Interviewer: The target is DNA polymerase subunit beta from Geminocystaceae.

Target sequence: MLLLSHSEIEQRLKISLNQLFDICQQYNIKEMALFGSILRDDFNNKSDIDFLISFQPNTPQGLLTISKLKSHLESLLNYPVDITIKDSLKDGDNWIRRNEILNTAQTIYE

Starting minibinder sequence: QSLEEMIEEAREERKKWGGNPYRLKYKVEKYEENGQIELARAYALVLVEFLEKNAKTDSRKRLLEEARKWLKEN

The predicted pose of the binder on its target:
């Protein structure tokens, strides 16, 4: 996993990071991080964009809100988007997956 | 434009965005890429100023160390 500059992220996503920052404010996001193929050399036009997200306290996080955020990000980026909620990684026994995501994720907004 | 004026500009922009340090980091990088090192330095100083009070997470602590190192080198 490589740490990318903001310019390298913009080049891969073909958008300004200011647009992502504005979405984070619109949806009351506390933290947004990238993980998965976007951070690797095998990233391509067929890849999904994996976001790790947490919301500000007292933010409604219903399925409709998450679906709207996913649709907004997909419309902006023109890539399929997968959203993982950081708090959901506490659940269950999948410590290996949790540690892999948390150790490789690159925060772009907090 | 004096350094003090550039710093005040960076502080006003920080207030506009609700104190997110990653917007300040973005400005430092863009000004550096454009060769505007005086502006990049002003934004980095404000970034450090904010993070010294607000770096509770590992990612913010790493960002603070990066900004301090950048300032020493520039």
């Amino acid at each position: 996993m490589l740490l990318l500059s903001h310019s390298e992220i913009e080049q891969r996503l073909k958008i300004s990071l200011n647009q992502l920052f504005d979405i984070c404010q619109q949806y009351n996001i506390k933290e947004m991080a990238l993980f998965g193929s976007i951070l690797r050399d095998d990233f391509n036009n067929k890849s999904d964009i994996d976001f790790l997200i947490s919301f500000q306290p007292n933010t409604p996080q219903g399925l409709l809100t998450i679906s709207k955020l996913k649709s907004h990000l997909e419309s902006l980026l023109n890539y399929p988007v997968d959203i993982t909620i950081k708090d959901s990684l506490k659940d269950g026994d999948n410590w290996i997956r949790r540690n892999e995501i948390l150790n490789t994720a690159q925060t772009i907004y907090e | 434009q004096s350094l003090e004026e550039m710093i005040e500009e960076a502080r006003e922009e920080r207030k506009k965005w609700g104190g997110n340090p990653y917007r300040l980091k973005y400005k430092v990088e863009k000004y550096e890429e454009n060769g505007q090192i005086e502006l990049a330095r002003a934004y980095a100083l404000v970034l450090v100023e904010f993070l010294e009070k607000n770096a509770k997470t590992d990612s913010r602590k790493r960002l603070l160390e990066e900004a301090r190192k950048w300032l020493k080198e520039n």

Designer: All structures and binding outcomes here are computational predictions, and none has been measured.

Interviewer: What does R23M/Y26G/E33R/R60N do to the binder?

Designer: It ranks lower, so the starting design remains the parent sequence. Glycine removes the Tyr26 ring that lies against the target's His6, Glu10, Leu17, Asn18 and Phe21, and methionine cannot keep Arg23's salt bridge to target Asp22. The mutant has no reliable binding pose, and the four mutations cannot be judged separately.

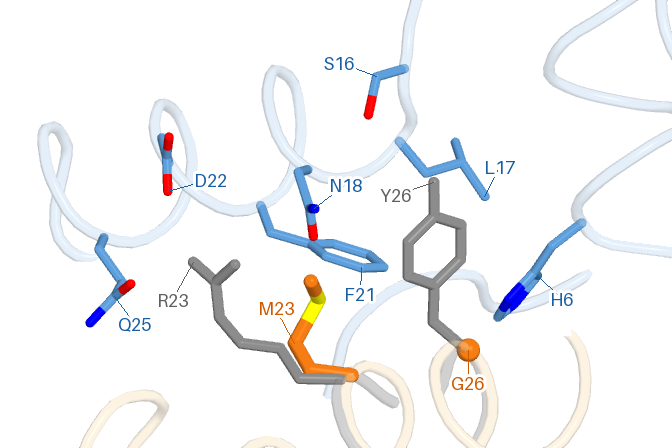
Y26G and R23M are overlaid on the parent pose near target His6, Phe21 and Asp22, with old side chains gray, new ones orange and target residues blue. In every panel, a dashed line is a polar contact in that particular model; only those that persist from model to model count as bonds in the text.

Interviewer: What about N20D/K25E/E33V?

Designer: Predicted binding is reduced. In the parent sequence, these positions meet target Tyr109, His6 and Ser7, respectively. Two new carboxylates may suit this rather acidic surface poorly, but the mutant's placement is too uncertain to tell.

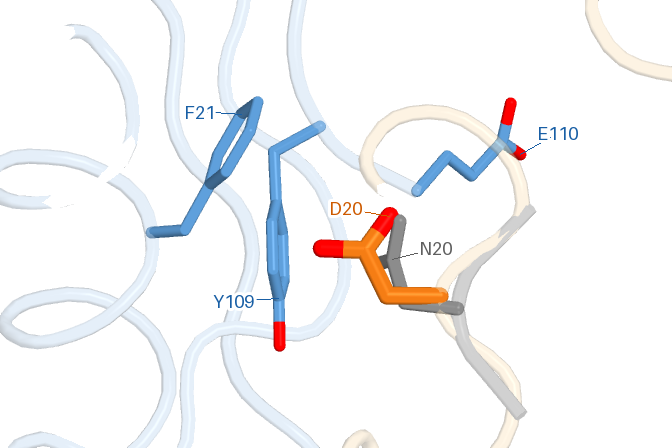
N20D is overlaid on the parent pose beside target Phe21, Tyr109 and Glu110.

Interviewer: And S59K alone?

Designer: It is expected to hurt. Binder Ser59 hydrogen-bonds to target Glu110. Lysine offers a complementary charge, yet no dependable pose emerges, perhaps because its long side chain fits badly there.

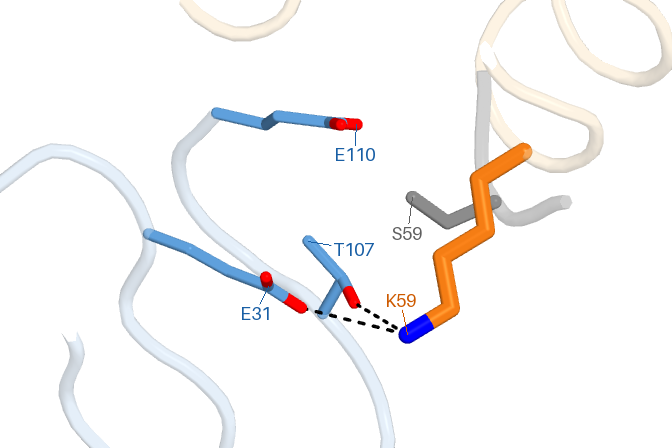
S59K is shown with target Glu31, Thr107 and Glu110.

Interviewer: How does N20Y/Y22K/R23Y/S59H fare?

Designer: It ranks lower. The binder gives up the Tyr22 ring, which rests along target residues Thr107 to Glu110, and the Arg23 charge that pairs with target Asp22. Either loss could matter, but the new contacts are unresolved.

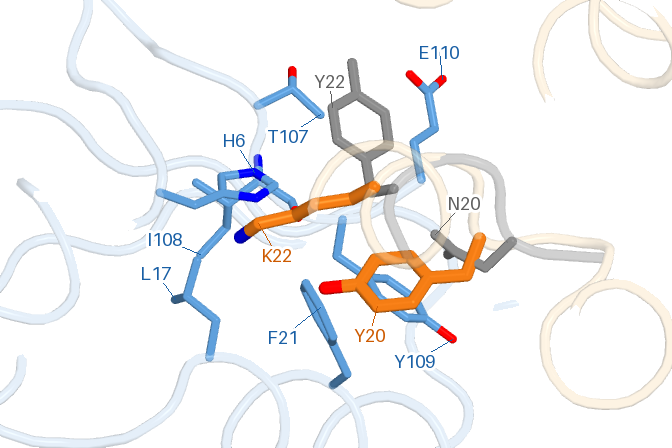
Y22K and N20Y are overlaid on the parent pose near target Phe21 and Thr107 to Glu110.

Interviewer: What happens with E4K?

Designer: Predicted binding is essentially unchanged, and the mutation is not kept. Neither side chain at this site in the binder's first helix makes lasting contact with the target.

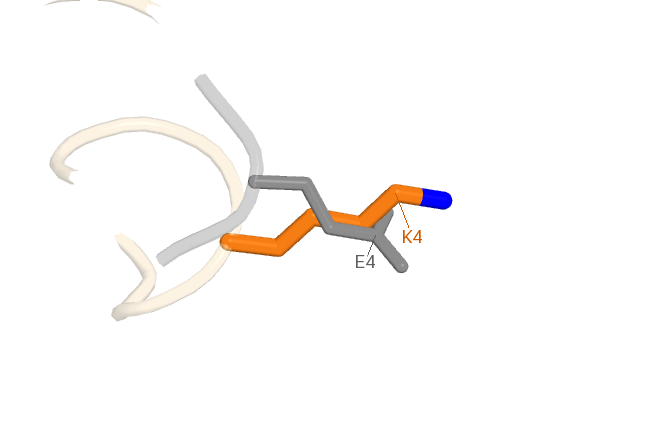
E4K is shown with no target residue close enough to draw.

Interviewer: And Y22F?

Designer: This mutant ranks lower. Only a hydroxyl is removed from the ring beside target Thr107 to Glu110, yet the binder can no longer be placed reliably. The contacts don't explain why, since that hydroxyl has no evident hydrogen bond to the target.

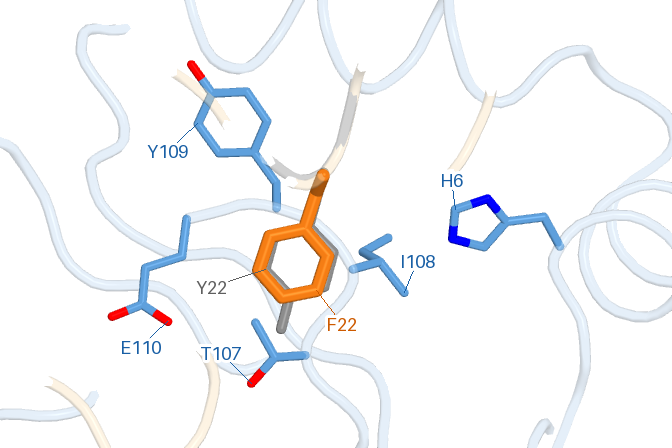
Y22F is shown with target His6 and Thr107 to Glu110.

Interviewer: What does P21E/Y26F/R60T do?

Designer: It reduces predicted binding. Phenylalanine cannot make Tyr26's hydrogen bonds to target Glu10 and Ser16. Near target Glu110, the binder also loses an arginine and gains an acid, which could cause repulsion. Without a trustworthy pose, both explanations stay tentative.

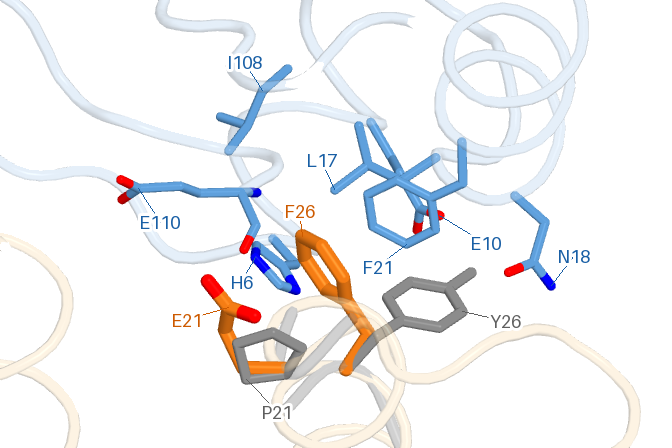
Y26F and P21E are overlaid on the parent pose near target Glu10, Phe21 and Glu110.

Interviewer: What about N20R/Y22F/K25Y?

Designer: Predicted binding is improved, and this becomes the parent sequence. In the binder's loop, Asn20 simply rests against target Tyr109. Arg20 reaches further, hydrogen-bonding to that tyrosine and to the backbone of target Ile29 and Lys30, while touching Glu110. Binder Phe22 keeps the old ring's contacts, and Tyr25 only grazes target His6.

Elsewhere, binder Arg60 gains a salt bridge to target Glu110, while binder Arg23 trades its polar contacts for contact with target Tyr109. Arginine's reach and hydrogen-bond donors make N20R the likeliest contributor, though it is not isolated.

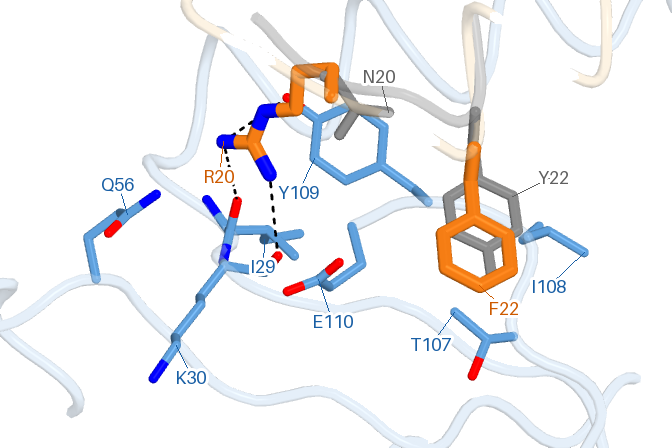
Y22F and N20R are shown with target Ile29, Lys30 and Thr107 to Glu110.

Interviewer: How does Y26S compare with that parent sequence?

Designer: It ranks lower. Tyr26, on the binder's second helix, covers a target patch including Leu17 and Phe21 and hydrogen-bonds to Glu10 and Ser16. Serine manages only a hydrogen bond to target His6, suggesting that a hydroxyl needs the ring's bulk and reach to be useful here.

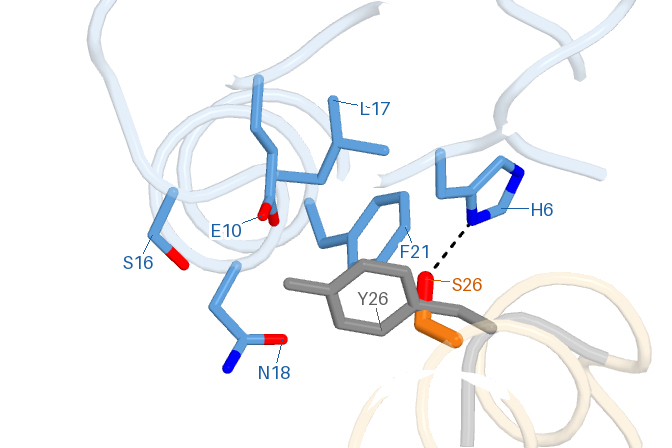
Y26S is shown with target His6, Glu10, Ser16, Leu17 and Phe21.

Interviewer: And K72E?

Designer: The ranking is about the same, so the parent sequence stays. This position on the binder's fourth helix has no stable target contact with either charge.

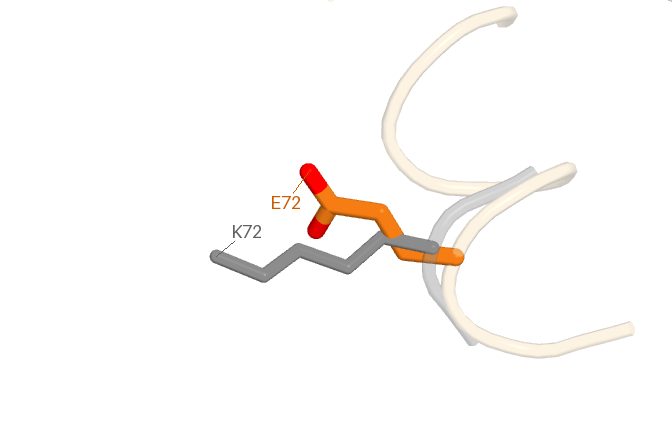
K72E is shown with no target residue in drawing range.

Interviewer: What does L24A do?

Designer: It leaves predicted binding about unchanged and is not adopted. Neither leucine nor alanine engages the target. Nearby contacts shift, with binder Arg23 regaining its salt bridge to target Asp22, but no net benefit appears.

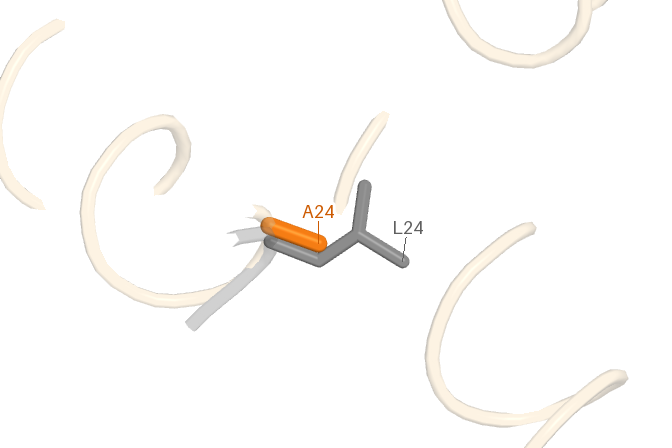
L24A is shown without target residues, none being close enough.

Interviewer: What about Y26F by itself?

Designer: It is expected to hurt. The ring still meets target His6, Glu10, Leu17 and Phe21, but loses the Asn18 contact and the hydrogen bonds to Glu10 and Ser16. Binder Arg20 also loses its bond to target Ile29. Together with Y26S, this suggests that the site wants both ring and hydroxyl.

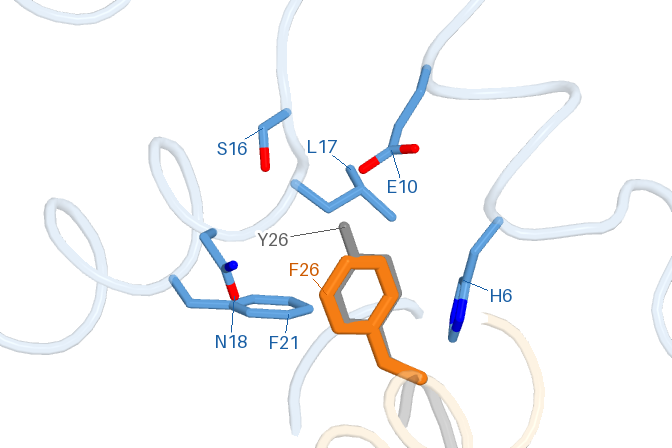
Y26F is shown with target Glu10, Ser16, Leu17, Asn18 and Phe21.

Interviewer: How does I7V/R20N/F22Y fare?

Designer: It ranks lower. Binder Asn20 lacks arginine's hydrogen bonds to target Ile29, Lys30 and Tyr109, and binder Arg60 loses its salt bridge. Tyr22 keeps the same neighbors as phenylalanine, and Val7 stays off the interface. Since the binder retains Tyr25, that residue seems insufficient to explain the earlier gain.

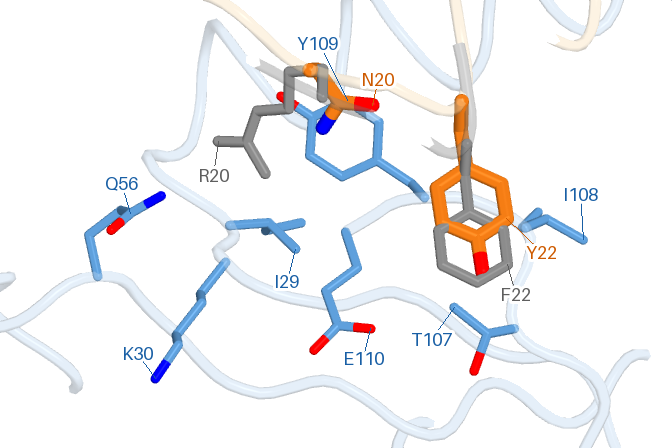
F22Y and R20N are shown with target Ile29, Lys30 and Thr107 to Glu110.

Interviewer: And F22Y/R23N/E29K/S59T?

Designer: Predicted binding is greatly reduced, and no convincing pose remains. In the parent sequence, Arg23 lies against target Phe21 and Tyr109, and binder Glu29 hydrogen-bonds to target His6. Shortening one and reversing the other's charge may loosen the second helix's hold, though the other mutations could contribute.

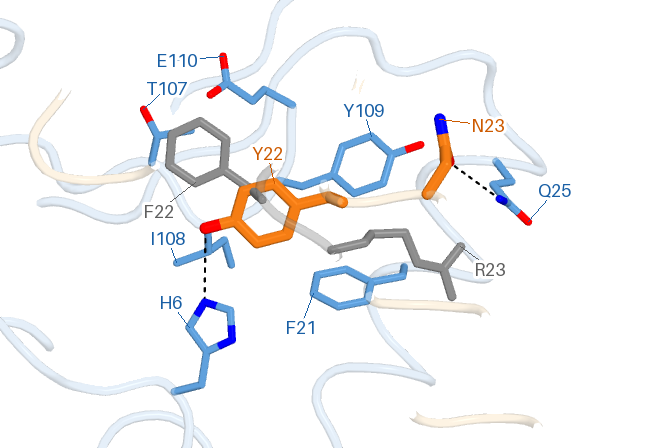
F22Y and R23N are shown with target Phe21, Gln25 and Thr107 to Glu110.

Interviewer: What happens with R20E/E29D/K30E/R60K?

Designer: The mutant ranks lower. Binder Glu20 still hydrogen-bonds to target Tyr109, but cannot replace arginine as a donor to the target backbone. Binder Asp29 keeps part of the attachment to target His6. K30E and R60K lose the salt bridges to target Glu10 and Glu110, respectively, so the cost may be spread over several sites.

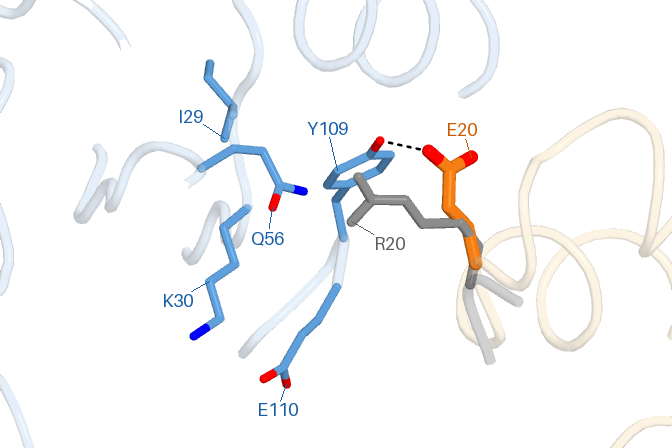
R20E is shown with target Ile29, Lys30, Tyr109 and Glu110.

Interviewer: What about F22L/R23Y/E29W?

Designer: It ranks far lower. Leucine removes the flat ring beside the target's C-terminal stretch, while bulky aromatics replace the binder's flexible Arg23 and hydrogen-bonding Glu29. A shape mismatch is plausible, but the binder's position is too uncertain to confirm one.

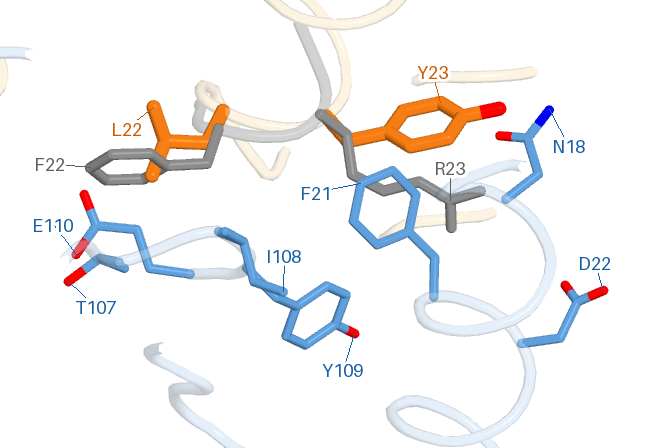
F22L and R23Y are shown with target Phe21, Asp22 and Thr107 to Glu110.

Interviewer: And I7V/L24A/E66W/K72E?

Designer: Predicted binding is greatly improved, making this the parent sequence. None of the four positions touches the target consistently, before or after. Binder Phe22 gains a backbone-to-backbone hydrogen bond with target Glu110, and binder Glu29 shifts its packing from target His6 to Ser5.

L24A and K72E are each neutral alone, which points toward E66W, I7V or the combination. A subtle adjustment of the binder's helices is possible, but the contacts don't account for so large a gain.

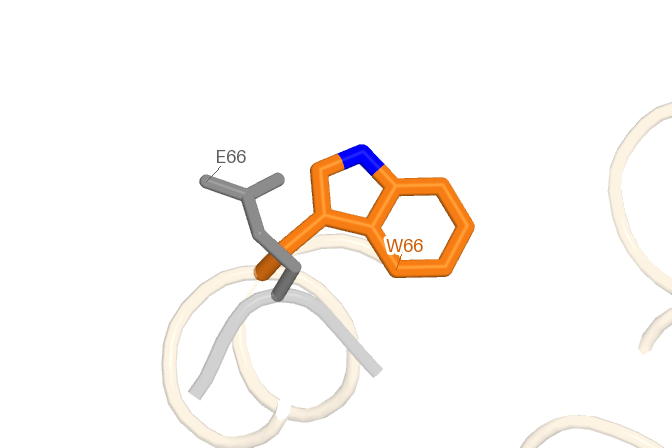
E66W is shown with no target residue near enough to draw.

Interviewer: What does W17F do?

Designer: It is expected to help, and it is carried forward. Neither ring at this site in the first helix holds a target contact, although binder Arg23 regains its contact with target Tyr109. The effect is presumably indirect, perhaps through the seating of the neighboring loop.

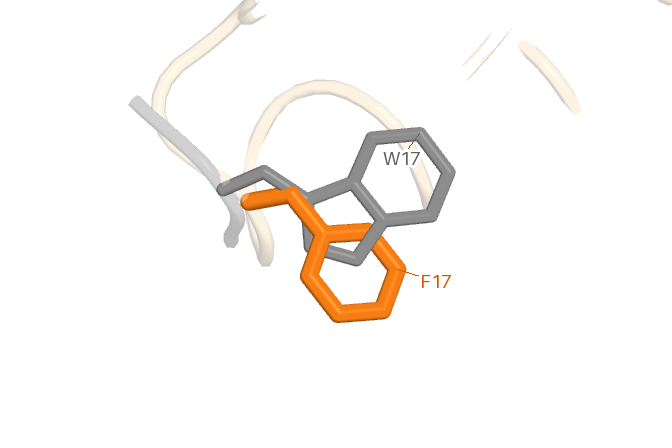
W17F is shown with no target residue in drawing range.

Interviewer: Which design is best overall?

Designer: The one carrying I7V/W17F/N20R/Y22F/L24A/K25Y/E66W/K72E, which ranks far higher than the start and has a confidently predicted interface.

Final sequence: QSLEEMVEEAREERKKFGGRPFRAYYKVEKYEENGQIELARAYALVLVEFLEKNAKTDSRKRLLEWARKWLEEN

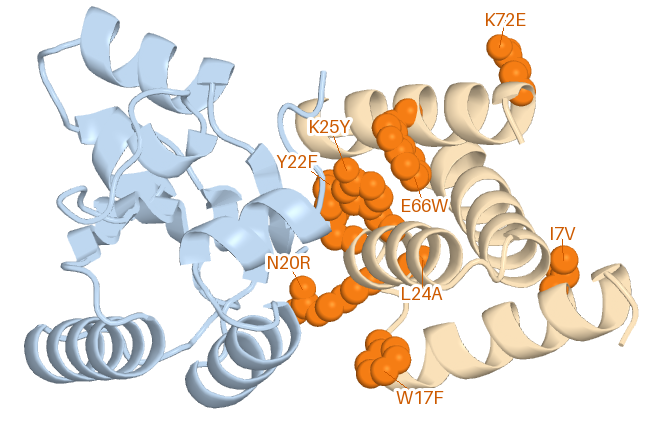
The final complex is shown with the target pale blue, the binder pale orange and side chains that differ from the start as orange spheres.

Interviewer: What does this target want from a binder?

Designer: The predictions most clearly favor tyrosine at binder position 26, with its ring against target Leu17 and Phe21 and its hydroxyl bonded to Glu10. They also favor arginine at 20, reaching the backbone of target Ile29 and Lys30, together with phenylalanine at 22 along the target's C-terminus. That preference depends on context, since Y22F alone lowers the starting design's rank.

Combined mutations give less direct support for keeping the binder's long Arg23 against target Phe21 and Tyr109, its Glu29 bonded to target His6, and its positive Lys30 and Arg60 paired with target Glu10 and Glu110. Binder Tyr25 and Trp66 both touch target Leu2 in the final model, though their separate value is unknown. Away from the interface, phenylalanine is favored over tryptophan at binder position 17.

The predictions argue against removing either the ring or the hydroxyl of binder Tyr26, and against lysine at 59 in the starting design. They also disfavor combinations that put an acid at 20, remove the ring at 22, or replace the binder's Arg23 and Glu29 together.